# Covering a methionine-rich face of a copper chaperone

## The surface being covered

The target is the copper chaperone PCu(A)C from Piscirickettsiaceae, a family known for helping deliver copper to cytochrome c oxidase. The binder, a minibinder of 83 residues, covers a face built from strands and the loops beside them. Much of that face is greasy, with several methionines, a valine and a pair of prolines, but it also offers exposed backbone and a few charged side chains.

Target sequence: MRFQFNFISTFLTACLSILSFNAFANDASVIDIDNAYIREVPPGAMATGSFLTLKNNSEQEIQLVGATSNVAKRVELHTHINDNGVMKMRQIKSISIAAHQETKLQPGGLHIMFIGLQKELKEGQTISMTLKFKDGSQKELMVPVKSVMNAMGNMNNMHHHH

Starting binder: EDFFKKVARDEKLLKEFFKFLYKLLKSDKKKARKKAKKFGKRLAKEYGVDEELMEKILKNAKYFKNPDAFAEFASFQLQAFAQ

A model of the two together, with the target as the first chain:
Amino acid sequence: MRFQFNFISTFLTACLSILSFNAFANDASVIDIDNAYIREVPPGAMATGSFLTLKNNSEQEIQLVGATSNVAKRVELHTHINDNGVMKMRQIKSISIAAHQETKLQPGGLHIMFIGLQKELKEGQTISMTLKFKDGSQKELMVPVKSVMNAMGNMNNMHHHH
Amino acid sequence: EDFFKKVARDEKLLKEFFKFLYKLLKSDKKKARKKAKKFGKRLAKEYGVDEELMEKILKNAKYFKNPDAFAEFASFQLQAFAQ
């Protein structure tokens, strides 16, 4: 009577707890995002790039397979390749983040390309972007708009802003 | 001719060419500015993109204060739509 019913109830509760625990161990939950930004562009520009660092806190390789945002019609993963000394941009299907490593998306390397911009992007604004991982999990983040000139090319000119 | 094909295939040369176009677009001389637009249309044809896209790219030169920043922007726009 009483023990068999109680053991069955305890077993079902433990199984449900295990299933709930597995739901929290997805790819998105073990990836940390650092230094995210999207490049400011002039009015009427059609495309821009976004850059960030992905840190994998897990024991398994993780693959970023896509991204979306409401500020562009299409968002793609891209890299630069060296084809016999000639650098080219190429769309890629995924970006790998090795176990306990980080992968940097940076100018001249891996990046997220926004194509068919639907709004003006000015420094000081923030946009929403959703990253999609191979296991189907997603991570939404707010990405600040930053000027490439202020971040990279105009270090000497930054002393003259006022 | 082969010059524009060479520029279109190499991102480094593409950026150097846009720096050159930027200087023409910023010139006081109308002939220089018209020449930049003609070169831009020739590059657009070779790259396989619409001339209207190239016109928009070149029109944005006025928002940039140096040729390196414009070249980076313009190359990125062109490559984004050639794929």

Structures and outcomes alike are computed, not measured: each reported effect rests on how a structure prediction model rates the interface.

In the starting model, the binder's helix 5 does most of the work. Its Phe73 sits by the target's Val41, Pro42 and Ala45, while Phe76 reaches the strands around Thr48, Met89 and Met113. Gln77 hydrogen-bonds to the target's backbone, and Glu72 forms a salt bridge with the target's Arg39. Tyr63 and Phe64, just before this helix, rest on Pro42.

## Helix 5 on the strands, and helices 1 and 4 beside it

If we swap in the Y63V/Q77K variant, does the binder hold onto the target any differently? Yes, it is predicted to lose much of its hold, so the starting design remains the running best. Before the changes, Tyr63 rests on the target's Pro42 and Pro43, and the side chain of Gln77 hydrogen-bonds to the backbone of Met46 and Ala47. Neither replacement is placed with confidence. Lysine is longer than glutamine and positively charged, which may suit this spot poorly, but the pair was tested together.

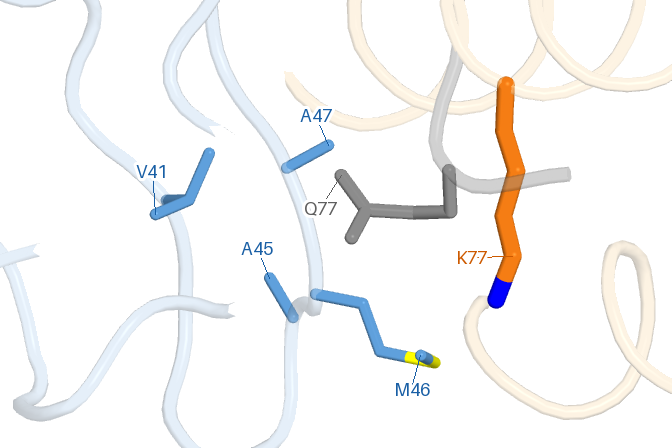
Q77K near the target's Val41, Ala45, Met46 and Ala47, with the old side chain gray, the new one orange and the target's residues blue. In every panel, a dashed line is a polar contact in that particular model; only those that persist from model to model count as bonds in the text.

Does the R9E/N60G variant, with changes in helices 1 and 4, outperform the starting design at binding? Yes, it is predicted to outperform it, and both changes are carried forward in a new running best. The contacts say little about why. Position 9 only grazes the target's Val86 and Lys88 before and after, and Gly60 keeps just a trace of Asn60's contact with Pro42. Removing a positive charge near Lys88 may help, though the trial cannot separate the two changes.

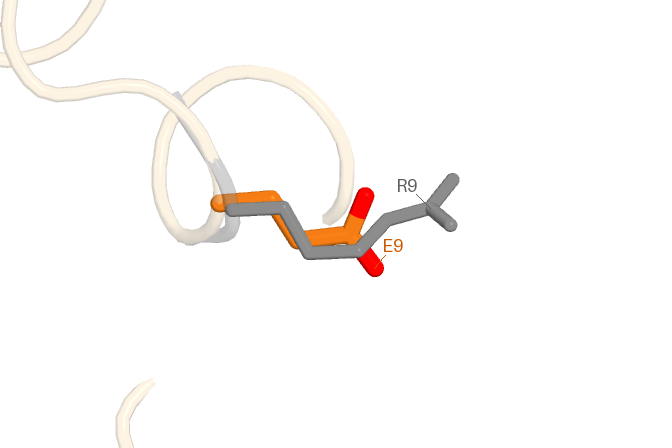
R9E on the binder's helix 1, where no target residue is close enough to be drawn.

Would you expect F76L/A80F, two changes on helix 5, to destabilise the binder–target complex? Yes, the complex is predicted to be strongly destabilised, and the running best stays. Phe76 touches the target's Thr48, Gly49, Met89, His111 and Met113; Leu76 keeps only Thr48 and Met89. Phe80 touches more than Ala80 did, adding Ala47, His78 and Ile115 to Met113, yet the whole pose shifts and Glu11 loses its hydrogen bond to His80. Perhaps the larger side chain at 80 crowds a close fit.

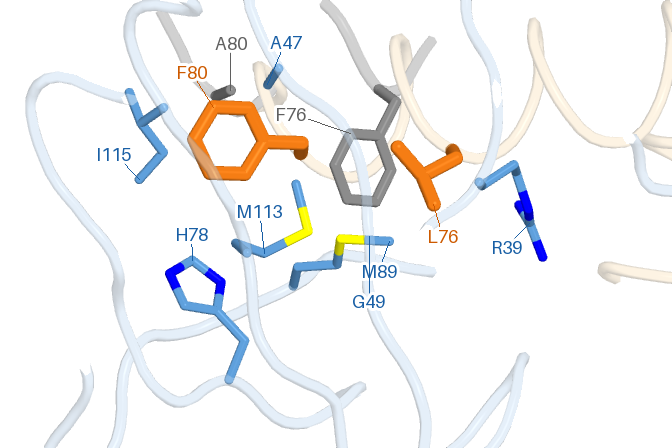
F76L and A80F beside the target's Ala47, His78, Met89, Met113 and Ile115.

If we swap in the Q77Y/F81W variant, does the binder hold onto the target any differently? Yes, it is predicted to hold far less well, so nothing is carried forward. Tyr77 still hydrogen-bonds to Met46's backbone but not to Ala47's. Trp81 gives up Phe81's contact with Met46 and only brushes Ala47. The pose shifts too, and Asp10 leaves Val86. Both new side chains are bulkier than the old ones, which may be hard to fit here.

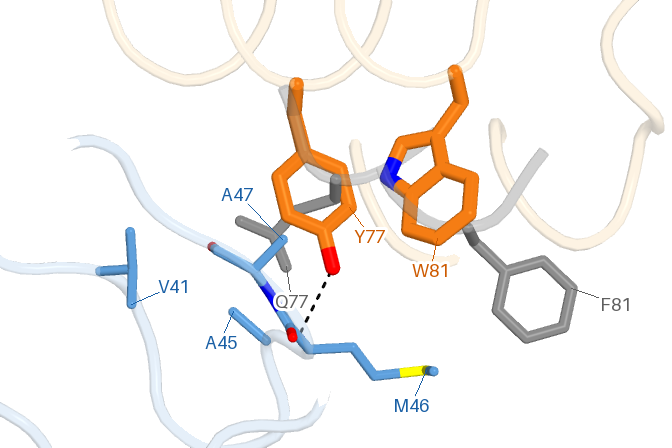
Q77Y near the target's Val41, Ala45, Met46 and Ala47, with F81W made in the same variant.

## The proline loop and its neighbours

Does the K65W/F73W variant outperform the running best at binding? No, it is predicted to underperform badly, and the running best is unchanged. Lys65, in the loop before helix 5, touches the target's Asn150; Trp65 turns up against Asn154 instead. On the helix, Trp73 keeps Pro42 and Ala45 but loses Phe73's contact with Val41. Tryptophan may simply be too large for one or both places.

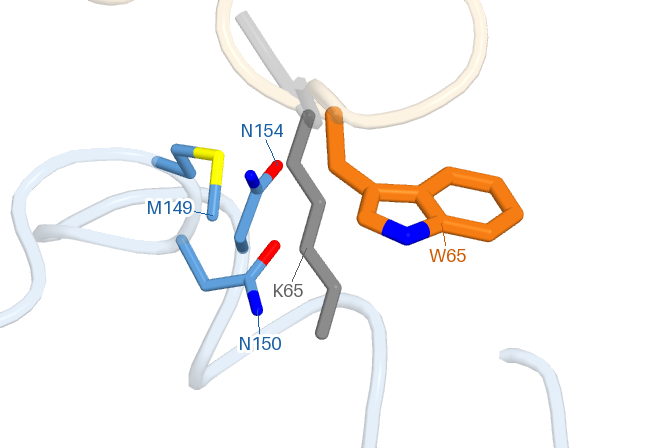
K65W near the target's Met149, Asn150 and Asn154.

Would you expect E11L/A69L, on helices 2 and 5, to destabilise the complex? No, its predicted stability stays about the same, and the running best is kept. Leu11 loses Glu11's side-chain hydrogen bond to the target's His80, but the backbone-to-backbone bond with Met87 survives and Leu11 also touches Lys88. Leu69 settles on Val148, which Ala69 only skimmed. New greasy contact may offset the lost polar one.

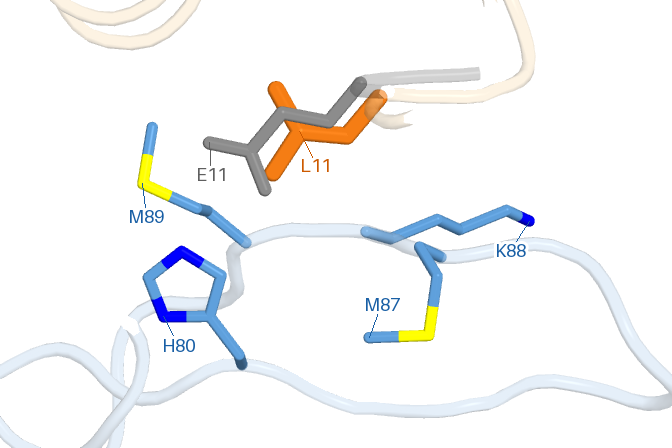
E11L near the target's His80, Met87, Lys88 and Met89.

If we swap in the F64L/F76I variant, does the binder hold onto the target any differently? Yes, it is predicted to lose hold, so the running best stands. Leu64 keeps Pro42 but drops Phe64's contact with Met149. Ile76 touches Ala47, Thr48 and Met113, without Phe76's reach to Gly49, Met89 and His111. Both replacements are smaller than phenylalanine and lack its ring, which plausibly leaves the surface less well covered.

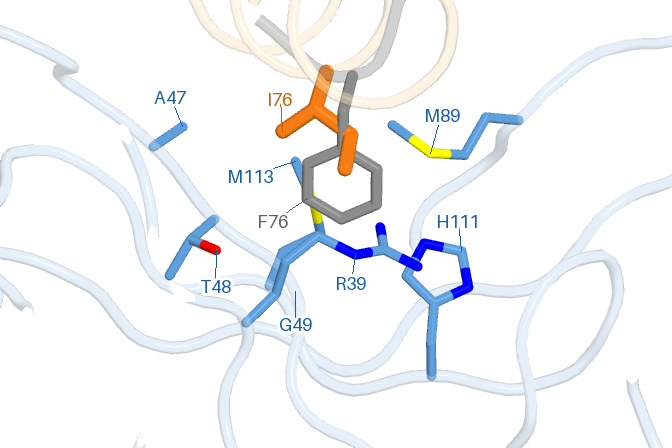
F76I among the target's Ala47, Thr48, Gly49, Met89, His111 and Met113.

## Polar contacts along the strand edges

Does the Q77K/Q83M variant outperform the running best? No, it is predicted to underperform by a wide margin and is set aside. Gln77 and Gln83 both use their side chains to hydrogen-bond to the target's backbone, the first at Met46 and Ala47, the second at Met89. Neither Lys77 nor Met83 is placed confidently. Methionine cannot replace glutamine's hydrogen bonding, but Q77K has now appeared in two poor pairs, so Q83M's share is unclear.

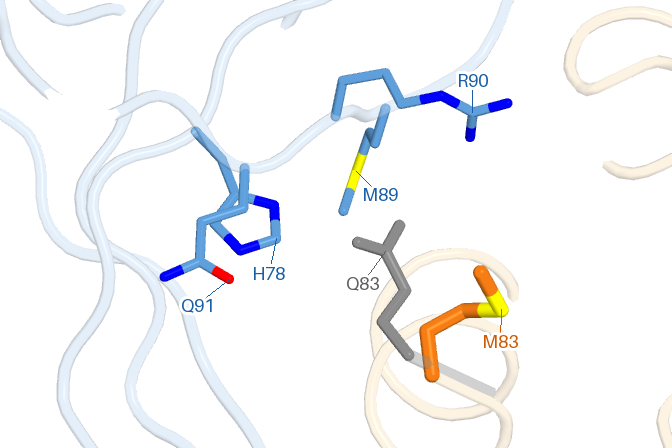
Q83M, laid onto the earlier design's pose, near the target's His78, Met89, Arg90 and Gln91.

Would you expect K12N/F73L to destabilise the binder–target complex? No, predicted stability is about the same, and the running best does not change. Asn12 gains a contact with the target's Met87, where Lys12 had no steady partner. Leu73 still covers Val41 and Pro42, though not Ala45, which Gln77 now touches. Leucine is smaller than phenylalanine but still greasy, perhaps enough for this patch.

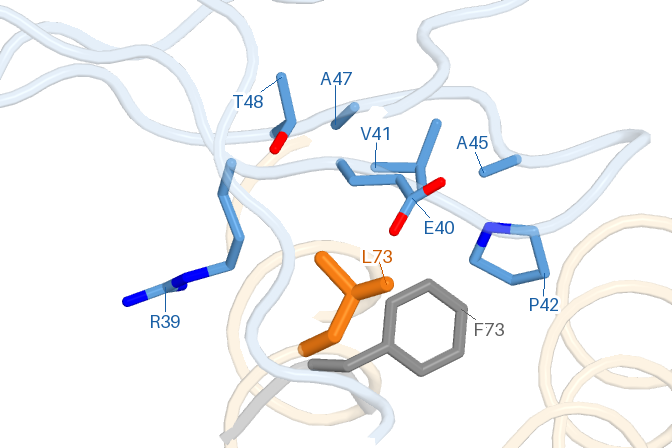
F73L near the target's Val41, Pro42 and Ala45.

If we swap in the E9L/Q77A variant, does the binder hold onto the target any differently? Yes, its hold is predicted to weaken, so neither change is kept. Leu9 grazes Val86 and Lys88 just as Glu9 does. Ala77, however, has no steady target contact, where Gln77 had two backbone hydrogen bonds and touched Ala47. Alanine's side chain is too short and nonpolar to replace them, a likely but unproven cause.

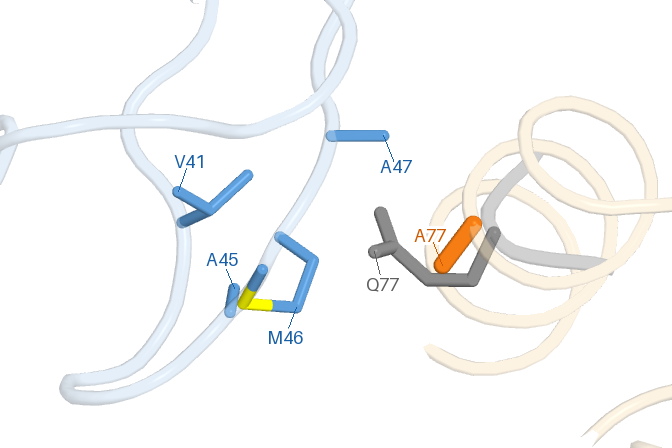
Q77A near the target's Val41, Ala45, Met46 and Ala47.

Does the E9V/E72D variant outperform the running best at binding? No, the two are predicted to perform alike, and the running best remains. Val9 keeps the same faint touch on Val86 and Lys88. Asp72 has no steady contact, so Glu72's salt bridge with the target's Arg39 is gone. Aspartate carries the same charge on a shorter side chain, which may not reach. The bridge seems to matter less than one might guess.

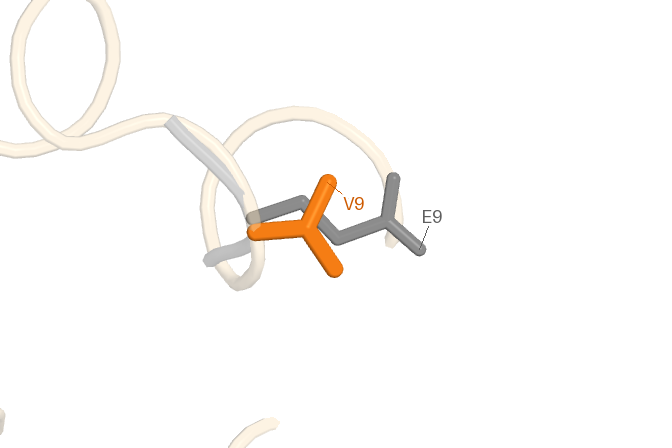
E9V on the binder's helix 1, where no target residue is close enough to be drawn.

## Both ends of helix 5

Would you expect D68A/A80L to destabilise the complex? Yes, strong destabilisation is predicted, and the running best holds its place. Ala68 loses Asp68's contact with the target's Met152. Leu80 keeps Met113 and adds Met89, but elsewhere Asp10 leaves Val86, and Glu11 and Gln77 each lose a hydrogen bond. As with phenylalanine at 80, extra bulk may disturb the fit around it.

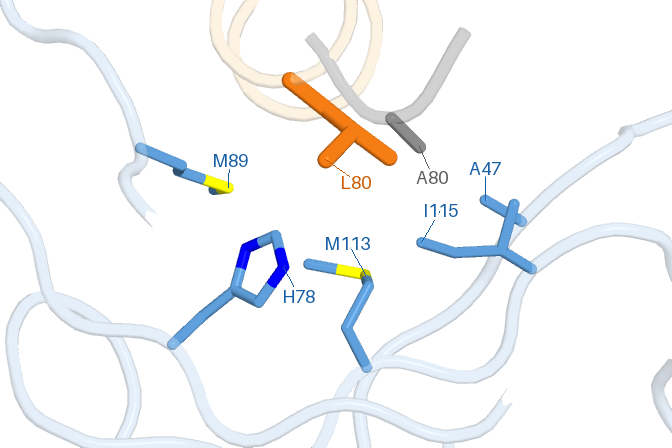
A80L near the target's Ala47, His78, Met89, Met113 and Ile115.

If we swap in the D68I/E72D variant, does the binder hold onto the target any differently? Not really; the predicted hold is about the same, and the running best stays. Ile68 trades Met152 for Met158, another methionine of the target. Asp72 merely skims Arg39, and Lys65 lets go of Asn150. A greasy side chain beside methionine is a reasonable match, which may explain why 68 accepts it.

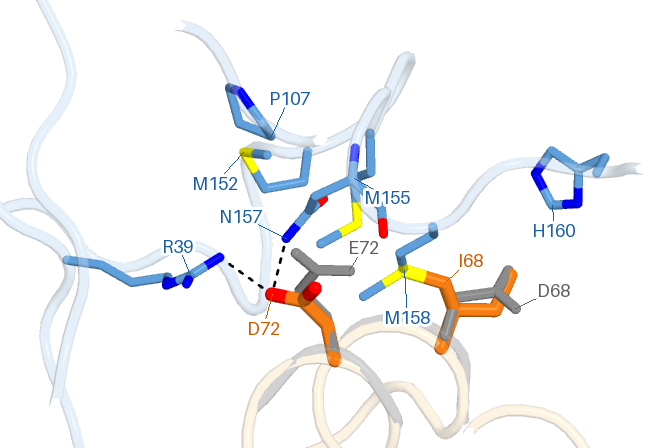
E72D and D68I near the target's Arg39, Met152, Met155 and Met158.

Does the L13I/Q77E variant outperform the running best? No, they are predicted to perform alike, so the running best is retained. Position 13, on helix 2, has no steady target contact with either residue. Glu77 keeps both of Gln77's hydrogen bonds to the target's backbone, and touches Ala45, Met46 and Ala47. Glutamate is close to glutamine in size and also polar, which probably lets it stand in.

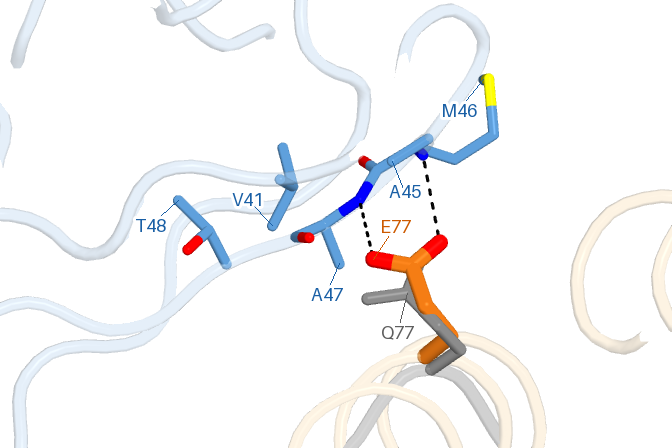
Q77E near the target's Val41, Ala45, Met46, Ala47 and Thr48.

Would you expect K65I/E72K to destabilise the binder–target complex? Yes, some destabilisation is predicted, and the running best is unchanged. Ile65 leaves Asn150 and barely meets Asn156. Lys72 has no steady contact in place of the salt bridge with Arg39. Two positive charges repel, a plausible penalty that aspartate would not bring, though Ile65 could also contribute.

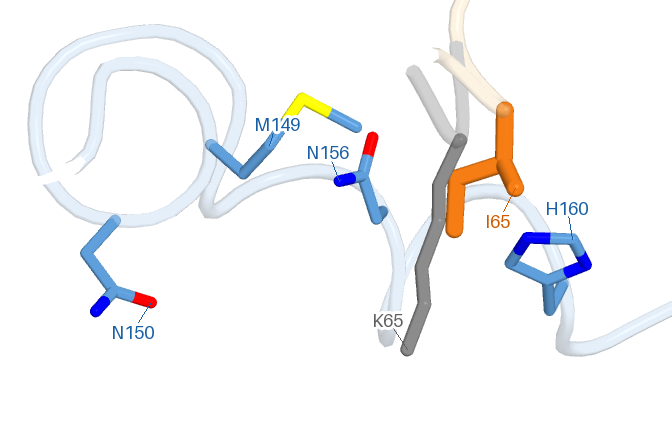
K65I near the target's Met149, Asn150 and Asn156.

## The loop leading into helix 5

If we swap in the F64Y/N66F variant, does the binder hold onto the target any differently? Yes, it is predicted to hold on better, and both changes enter a new running best. Tyr64 keeps Phe64's contacts with Pro42 and Met149. Phe66 rests on Asn150, Ala151 and Met152, where Asn66 had only slight contact. Nearby, Tyr63 gains Met149. The larger, greasy ring at 66 probably covers more surface, but the two changes were not tested apart.

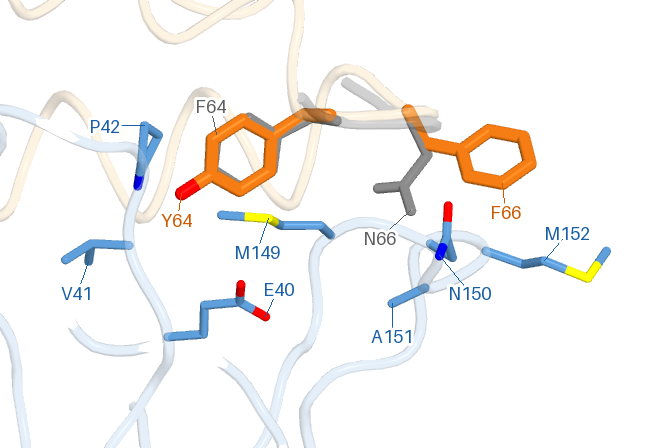
N66F and F64Y near the target's Pro42, Met149, Asn150, Ala151 and Met152.

Does the Y63L/A69L variant outperform the running best at binding? No, it is predicted to underperform, so the running best stays. Leu63 keeps Pro42 but loses Tyr63's contacts with Pro43 and Met149, while Leu69 sits on Val148 just as Ala69 does. The smaller side chain at 63, lacking an aromatic ring, is the likelier weak point, though the pair leaves room for doubt.

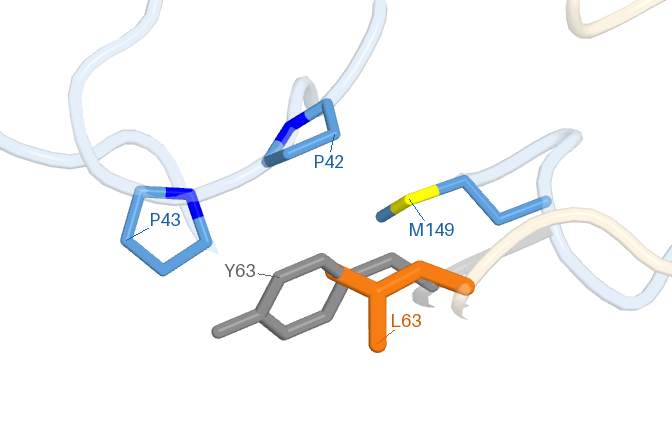
Y63L near the target's Pro42, Pro43 and Met149.

## The whole complex

The overall best is the design carrying R9E/N60G and F64Y/N66F, predicted to be far better than the starting binder.

Best design: EDFFKKVAEDEKLLKEFFKFLYKLLKSDKKKARKKAKKFGKRLAKEYGVDEELMEKILKGAKYYKFPDAFAEFASFQLQAFAQ

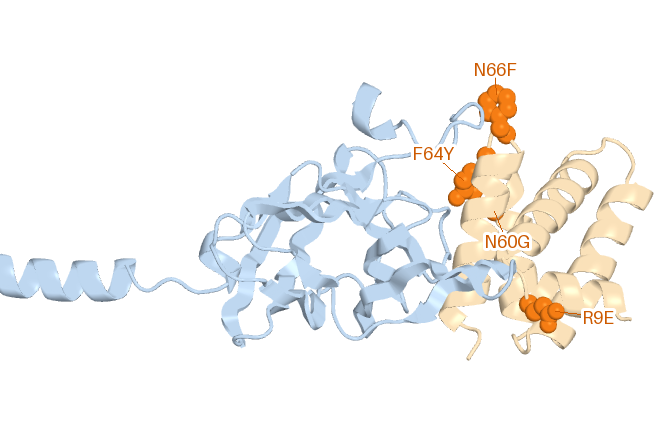
The whole final complex, with the target pale blue, the binder pale orange and the side chains that differ from the start shown as orange spheres.

## What this target wants from a binder

The predictions favor a greasy, well-fitted helix 5 with polar side chains where the target's backbone is exposed. At 76, phenylalanine is favored for the strand surface around Thr48, Met89 and Met113; leucine and isoleucine each appeared in weaker pairs. Position 73 wants a greasy side chain at Val41 and Pro42: phenylalanine or leucine serves, while tryptophan came with a large predicted loss. Position 80 seems to want alanine, since both larger replacements came in pairs that fared far worse.

At 77, the predictions favor glutamine or glutamate, which can hydrogen-bond to the backbone of Met46 and Ala47. Lysine, tyrosine and alanine are best avoided there. At 72, a negative charge facing Arg39 looks safe, but the salt bridge itself seems dispensable; lysine is a risk.

Before helix 5, aromatic side chains suit the target's prolines and Met149: tyrosine at 63, and tyrosine or phenylalanine at 64. Phenylalanine at 66 arrived with a predicted gain, shared with the change at 64. Position 9 tolerates several residues, and the predictions give no reason to return to arginine near Lys88. Since nearly every lesson comes from paired changes, single changes would be the natural way to test them.